# Side-chain swaps in a minibinder against a Methanosarcina Mrr domain

The target is a type IV restriction endonuclease Mrr domain-containing protein from Methanosarcina, possibly just one domain of it.

Target sequence: MIVFSSMYFLRVFKRPEISGSRDINVTLTKIDVMEGEDFENFLKAVFENLGYSVKGTKRTGDQGADLILSKDMIKIAVQVKRYSSKVSNKAVQEVVASKALYKCTEGLVVTNNYFTNSAIELAKANSIGLIDRDELTKIIKEAYT

The site is largely helical, with hydrophobic target residues such as V33, M34, F42 and Y144 alongside charged ones such as D38, K44 and E48. A 75-residue minibinder meets it through its second and third helices and the loop between them.

Starting binder: MRSEEEIRREFEEEMEEVLRETRGLSAEERKRRAFRLAIAFLFEGPDLSARAVRMLARIHSRAEEIIEEEERARQ

Computed backbone of the complex, before any changes:
Amino acid sequence: MIVFSSMYFLRVFKRPEISGSRDINVTLTKIDVMEGEDFENFLKAVFENLGYSVKGTKRTGDQGADLILSKDMIKIAVQVKRYSSKVSNKAVQEVVASKALYKCTEGLVVTNNYFTNSAIELAKANSIGLIDRDELTKIIKEAYT
Amino acid sequence: MRSEEEIRREFEEEMEEVLRETRGLSAEERKRRAFRLAIAFLFEGPDLSARAVRMLARIHSRAEEIIEEEERARQ
């Protein structure tokens, strides 16, 4: 599986004191019960703490991106999926479209769950980053540390 | 053992204090402080019901909104 690495996000932004700070035990069971809007807001905070400027697209029926991340010359269209089941290739298709619409350099799908094989294949073919449940745990921890 | 209502009130009070104490700082730094408090209550605190988790998440979301509103008012 080609997944957007949490090390990529850390390489772009790394606080001098974070790696030596107190570690927390991040489990996503509390994330799983958030309302979708609060999950999106929480992820906005996570990315902000990783050093991104974050804008919500906050429109019903927007073009398949929930957040737009910016840092330096990087602009990322992000689809956020808080699902009780695996995320399908439809989410990847939506990010591909929104990446073009918002003239982003990158596209990313983030979930508290996992991706179907077809989603992984489509993301690979279109160079879309995927952050599944395991990677999400890591980036929350790094955003805090 | 603290009740969930006591935990909620404590979080809300501590978040209000963060908002007051950080009013000289950038929006970025203020949000960082709010985020760290939210993480401490959600992940380092006692187990919470789904309802309590949603209440804490809403309090944190509201704090972020307030920081943004105050930043816009400064500009």

Every structure and change in binding here is computed, not measured. Each mutant is compared with the parent sequence, meaning the best design so far, and its swaps are kept only if it improves on it. All swaps are in the binder.

## P46A and A50K

Loop residue P46 grazes target K30, while A50, in helix 3, rests against target V33. Applied to this binder, the swaps yield a far looser predicted complex. No reliable pose emerges. A long, charged lysine may suit the valine poorly, though losing the proline could also matter.

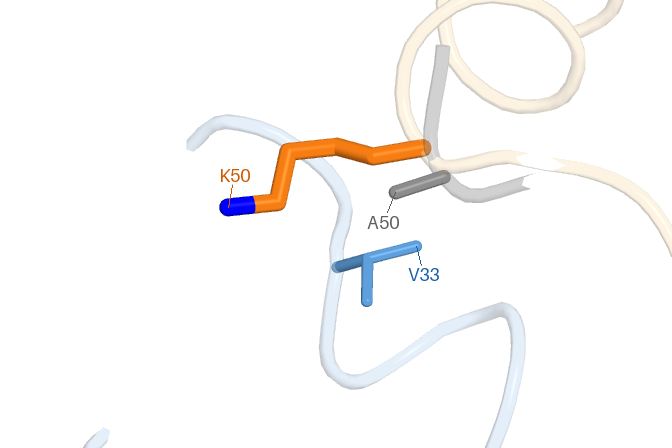
A50K beside target V33, with the old side chain gray, the new one orange and target residues blue. Dashes in these pictures mark polar contacts in a single prediction; the description keeps to bonds found in a majority of the models.

## R36A and L42F

In helix 2, R36 lies against target Y144 and hydrogen-bonds to its backbone, and L42 makes a backbone hydrogen bond to target K30. The mutant is predicted to associate about as readily as the parent sequence. The pose shifts: A36 meets target F9, and the new phenylalanine keeps the backbone bond and reaches target M34. Gains and losses may cancel.

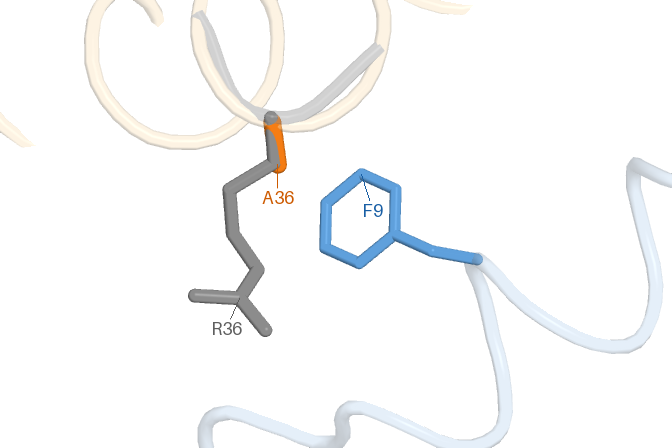
R36A and target F9, with the old binder laid onto the new pose.

## A40N and R54G

A40, in helix 2, has no steady partner. R54, in helix 3, forms a salt bridge with target E35 and a hydrogen bond to the backbone of target V33. If I had to sum up the prediction in a word, it'd be better, and this becomes the parent sequence.

N40 now lies against target Y144 and hydrogen-bonds to it, while G54 only brushes target D38. Binder V53 also reaches target M34. The asparagine may supply a useful polar contact, or removing the arginine may let helix 3 settle; I can't separate the two.

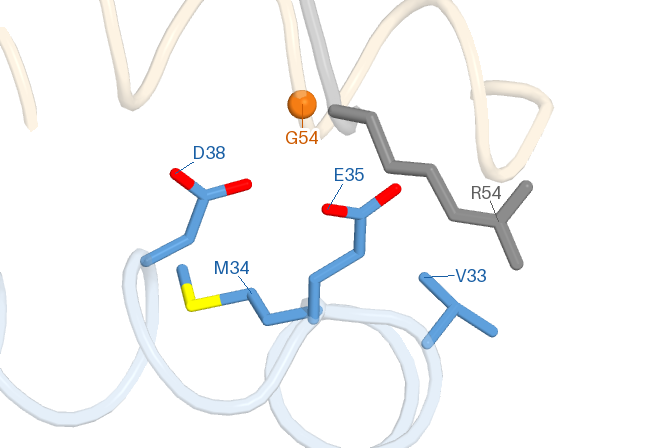
R54G with target V33, M34, E35 and D38.

## E44W and P46W

Both are loop positions: E44 touches target I24, and P46 now makes a backbone hydrogen bond to target K30. The mutant shows much poorer predicted binding. It has no convincing pose, perhaps because two indole rings overcrowd this short turn.

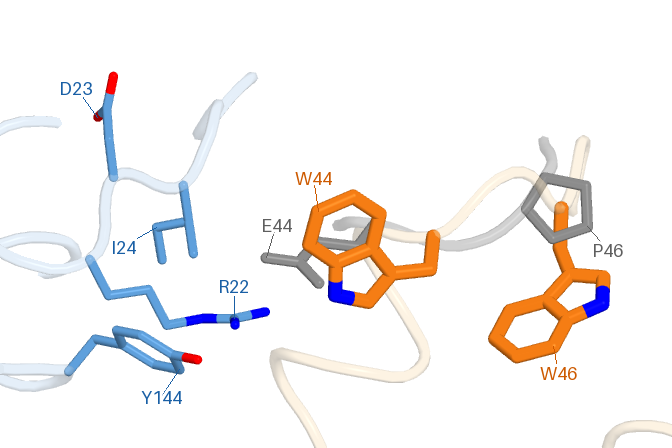
E44W and P46W laid onto the earlier design's pose, near target R22, D23, I24 and Y144.

## F35D and E44Q

F35, in helix 2, nestles among target A45, V46, N49, A143 and Y144, and E44 touches target I24. Together the swaps yield a far weaker binder in the model. No dependable pose remains. I suspect F35D, which puts a small charged group in a mostly hydrophobic pocket, though E44Q isn't tested alone.

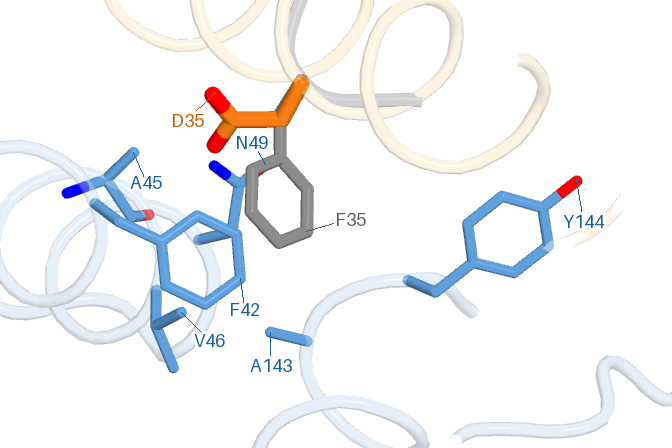
F35D laid onto the earlier design's pose, among target F42, A45, V46, N49, A143 and Y144.

## P46E and S61A

P46 has its backbone bond to target K30, while S61, in helix 3, by now only skims target N41. This mutant is expected to associate more readily, and it becomes the parent sequence.

E46 and A61 hardly touch those same partners, although binder F43 gains contact with target K30. The contacts explain little. Glutamate may complement the nearby lysine's charge, and alanine generally favors a helix more than serine does.

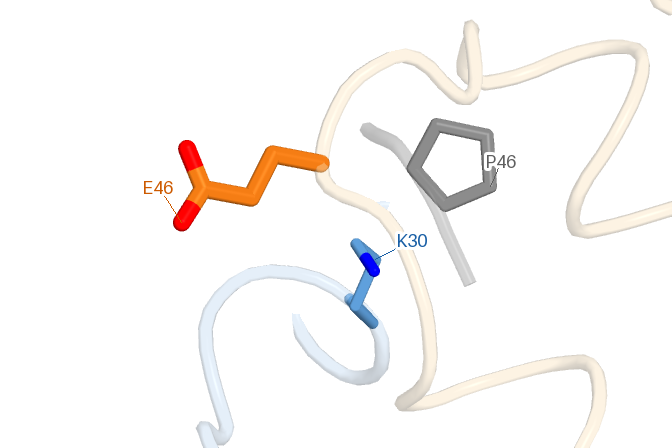
P46E beside target K30.

## I39L and G45Y

I39, in helix 2, sits against target F42 and Y144; G45, in the loop, has no stable contact. In a word, the prediction is worse, and by a wide margin. L39 adds target I24 and I140, and Y45 makes a backbone bond to target K30, but binder F43 loses that lysine. The turn may need glycine's flexibility, or the pocket may prefer isoleucine's shape.

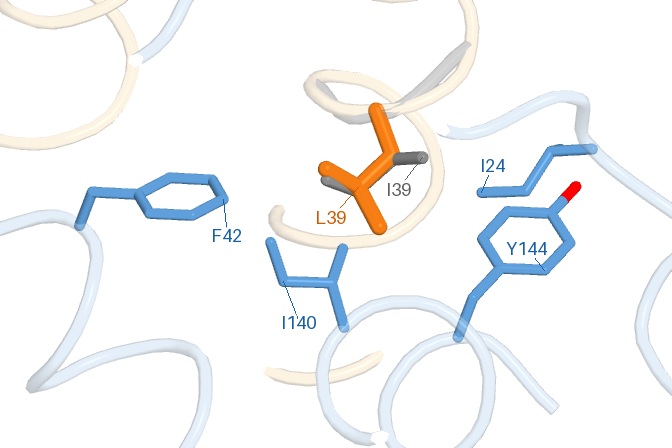
I39L with target I24, F42, I140 and Y144, the old binder laid onto the new pose.

## R36K and N40D

Both residues lie against target Y144. R36 hydrogen-bonds to the target backbone at Y144 and T145, and N40 also bonds to Y144. The mutant shows essentially unchanged predicted binding. K36 loses the backbone bonds but stays against the tyrosine, and D40 does what asparagine did. This edge seems to accept similar polar side chains.

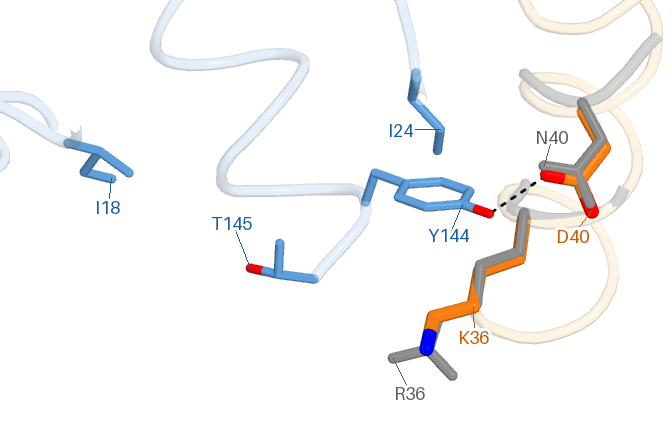
R36K and N40D with target I18, I24, Y144 and T145.

## L42F and A57V

L42 has its backbone bond to target K30, and A57, in helix 3, sits against target D38. These swaps yield a much looser modelled complex. Both larger side chains reach target M34, and the phenylalanine also presses on target K30 and F42. Binder F43 loses K30, and N40 stops packing against target Y144, so the added bulk may displace existing contacts.

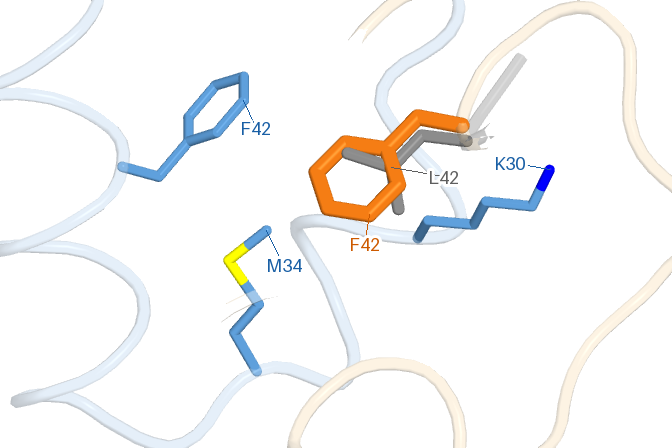
L42F with target K30, M34 and F42.

## I39L and L42F

I39 touches target F42 and Y144, a helical turn from L42 and its bond to target K30. The mutant is predicted to associate far less readily than the parent sequence. L39 adds target I140 and the phenylalanine adds target M34 and F42, while binder F43 loses target K30 and I31. These neighbors may be competing for space.

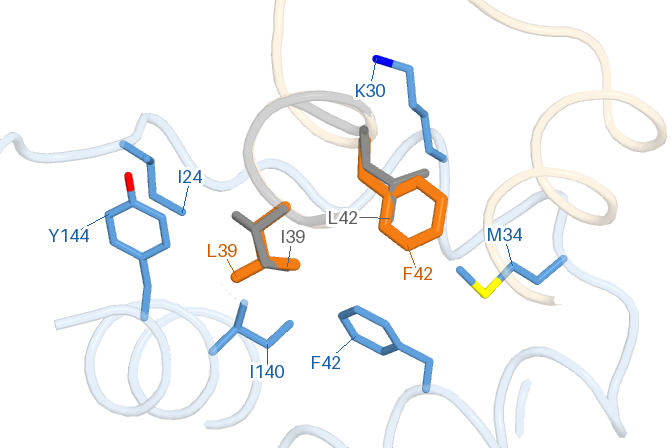
I39L and L42F with target I24, K30, M34, F42, I140 and Y144.

## R32K and L42F

R32, in helix 2, sits near the similarly charged target R15, and L42 again starts from its bond to target K30. My one word for the prediction is worse, greatly so. K32 grazes target N49, A143 and T145. The phenylalanine meets target K30, M34 and F42, and binder F43 again loses K30. That recurring loss casts suspicion on L42F, although it was tolerated alongside R36A in an earlier sequence with a shifted pose.

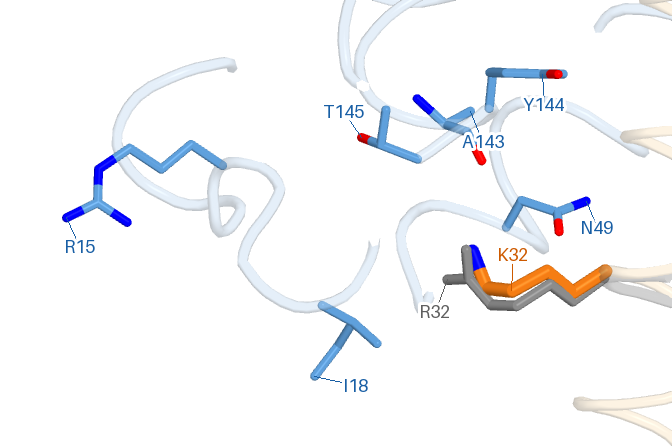
R32K with target R15, I18, N49, A143, Y144 and T145.

## E46P and A57P

E46 lightly touches target K30, and A57 rests on target D38. The mutant shows far poorer computed binding. It has no trustworthy pose. Earlier designs docked with proline at 46, so A57P is the likelier cause: a mid-helix proline removes a backbone hydrogen bond and tends to kink the helix.

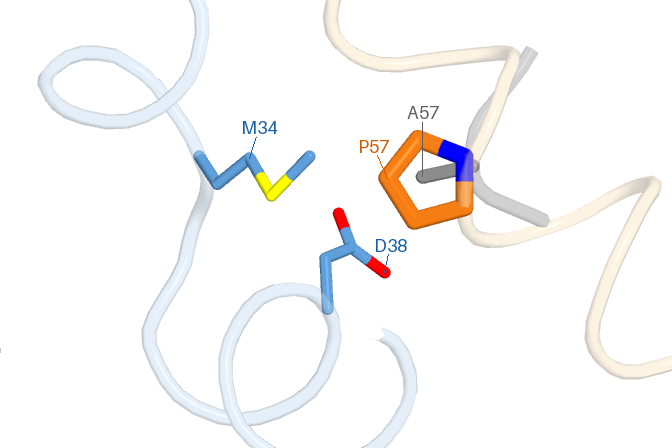
A57P laid onto the earlier design's pose, near target M34 and D38.

## A50V and E68K

A50 touches target V33. Farther along helix 3, E68 forms a salt bridge with target K44, though it also lies near target E48. The pair yields a much weaker predicted binder. The pose shifts, V50 adds target M34, and K68 faces K44 with the same charge. Binder E64 loses its own bridge to K44 too. Repulsion is plausible, but the bulkier valine may contribute.

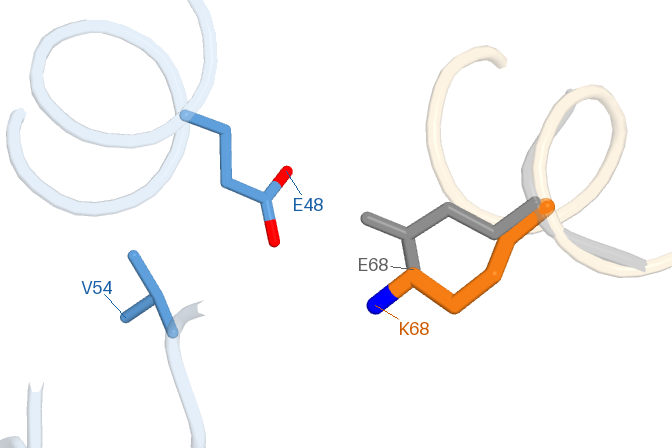
E68K with target E48 and V54, the old binder laid onto the new pose.

## A57P and E68Q

A57 lies against target D38, and E68 pairs with target K44. The modelled mutant associates far less readily. Again no credible pose appears with proline at 57, consistent with a disrupted helix, so I learn little about the glutamine.

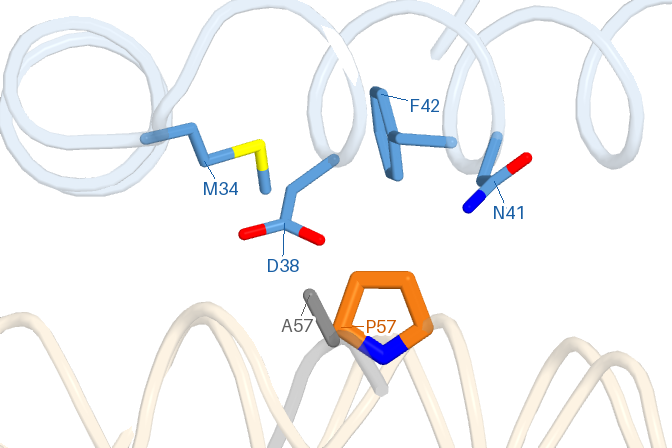
A57P with target M34, D38, N41 and F42.

## R32K and F43I

R32 is near target R15, while F43, at the end of helix 2, covers target V26, T27, K30 and I31. In a word, the prediction is neutral. I43 trades that patch for target D23, but K32 hydrogen-bonds to target N49 and A143. Binder F35 gains target F42, and binder L42 packs against target K30. These gains may offset the lost ring, and lysine at 32 is evidently tolerable here.

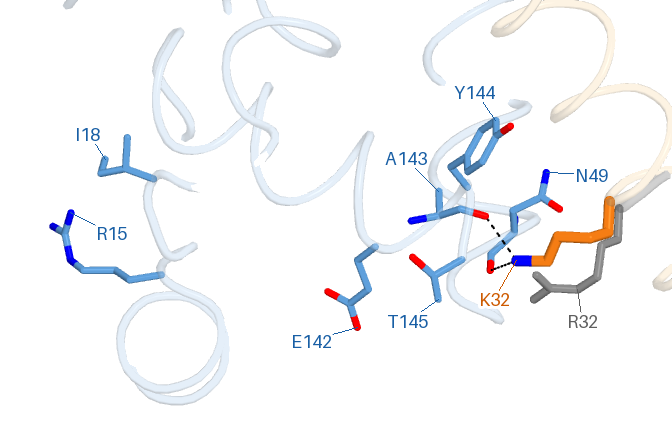
R32K with target R15, I18, N49, E142, A143, Y144 and T145.

## A50V and V53K

A50 touches target V33, and V53, one turn along helix 3, fits against target K30, V33 and M34. The mutant shows much poorer predicted binding. No reliable pose is found. Lysine would bring charge into a greasy patch beside another lysine, though A50V could share the blame.

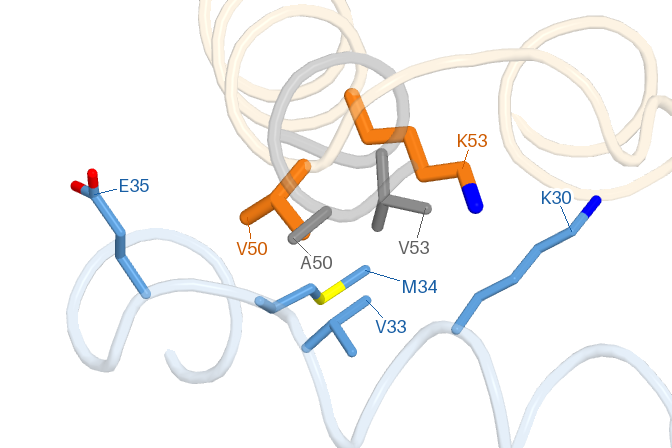
V53K and A50V with target K30, V33, M34 and E35.

## R36V and V53M

R36 bonds to the target backbone at Y144 and T145, and V53 sits against target K30, V33 and M34. The swaps yield a far looser binder by prediction. Docking is again uncertain. Since mutants with alanine or lysine at 36 held up, I lean toward methionine being too long at 53, though valine's poor helix propensity at 36 could matter.

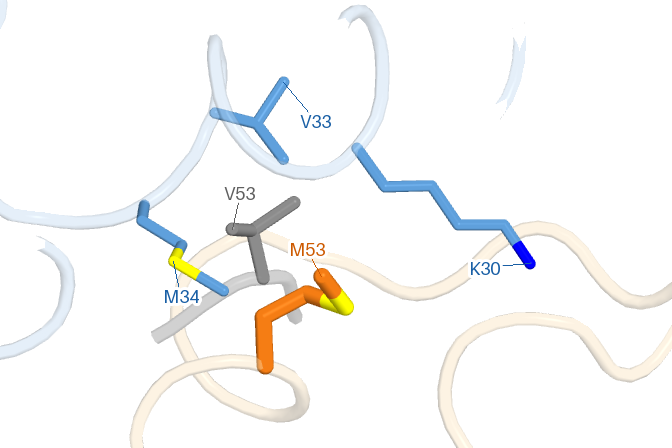
V53M with target K30, V33 and M34.

## V53A and E64Q

V53 contacts target K30, V33 and M34, and E64, in helix 3, forms a salt bridge with target K44. The mutant is expected to associate much less readily than the parent sequence. A53 scarcely reaches its patch, Q64 loses the bridge, and binder K31 loses its bridge to target E48. Weaker packing and lost charge pairing could both contribute.

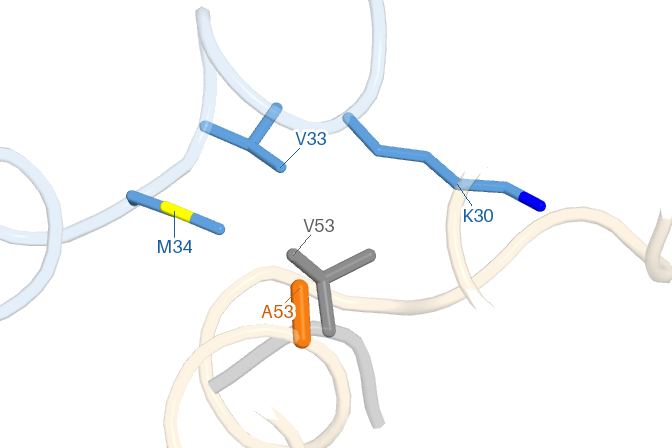
V53A with target K30, V33 and M34.

## What this target wants from a binder

The best design carries A40N, P46E, R54G and S61A. It has a confidently modelled interface and is predicted to bind far better than the starting binder.

Final binder: MRSEEEIRREFEEEMEEVLRETRGLSAEERKRRAFRLAINFLFEGEDLSARAVGMLARIHARAEEIIEEEERARQ

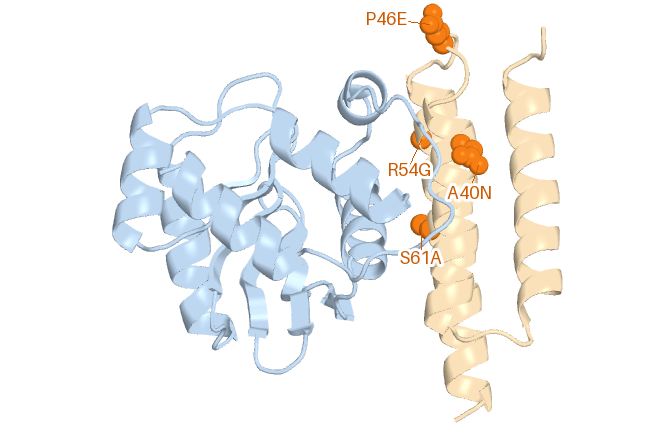
The whole final complex, with the target pale blue, the binder pale orange and side chains that differ from the start as orange spheres.

The predictions favor a closely fitted hydrophobic center, though paired swaps make each assignment an inference. On binder helix 2, that means aromatic F35 in the pocket by target A45, V46 and Y144, I39 against target F42, and leucine at 42. On helix 3, it means small alanines at 50 and 57, and valine at 53 against target V33 and M34, where mutants with shorter, longer or charged replacements all fare badly.

Around this center, the models favor polar partners: binder N40, or a similar side chain, at target Y144, K31 opposite target E48, R58 opposite target D38, and E64 and E68 opposite target K44. Binder positions 32, 36 and 43 allow some variation in the combinations tried.

The predictions argue against charge in the hydrophobic patches, proline within helix 3, large aromatics in the connecting loop, and removing the acids that face target K44. Extra bulk often adds contacts here while predicted binding falls, so fit appears to matter more than size.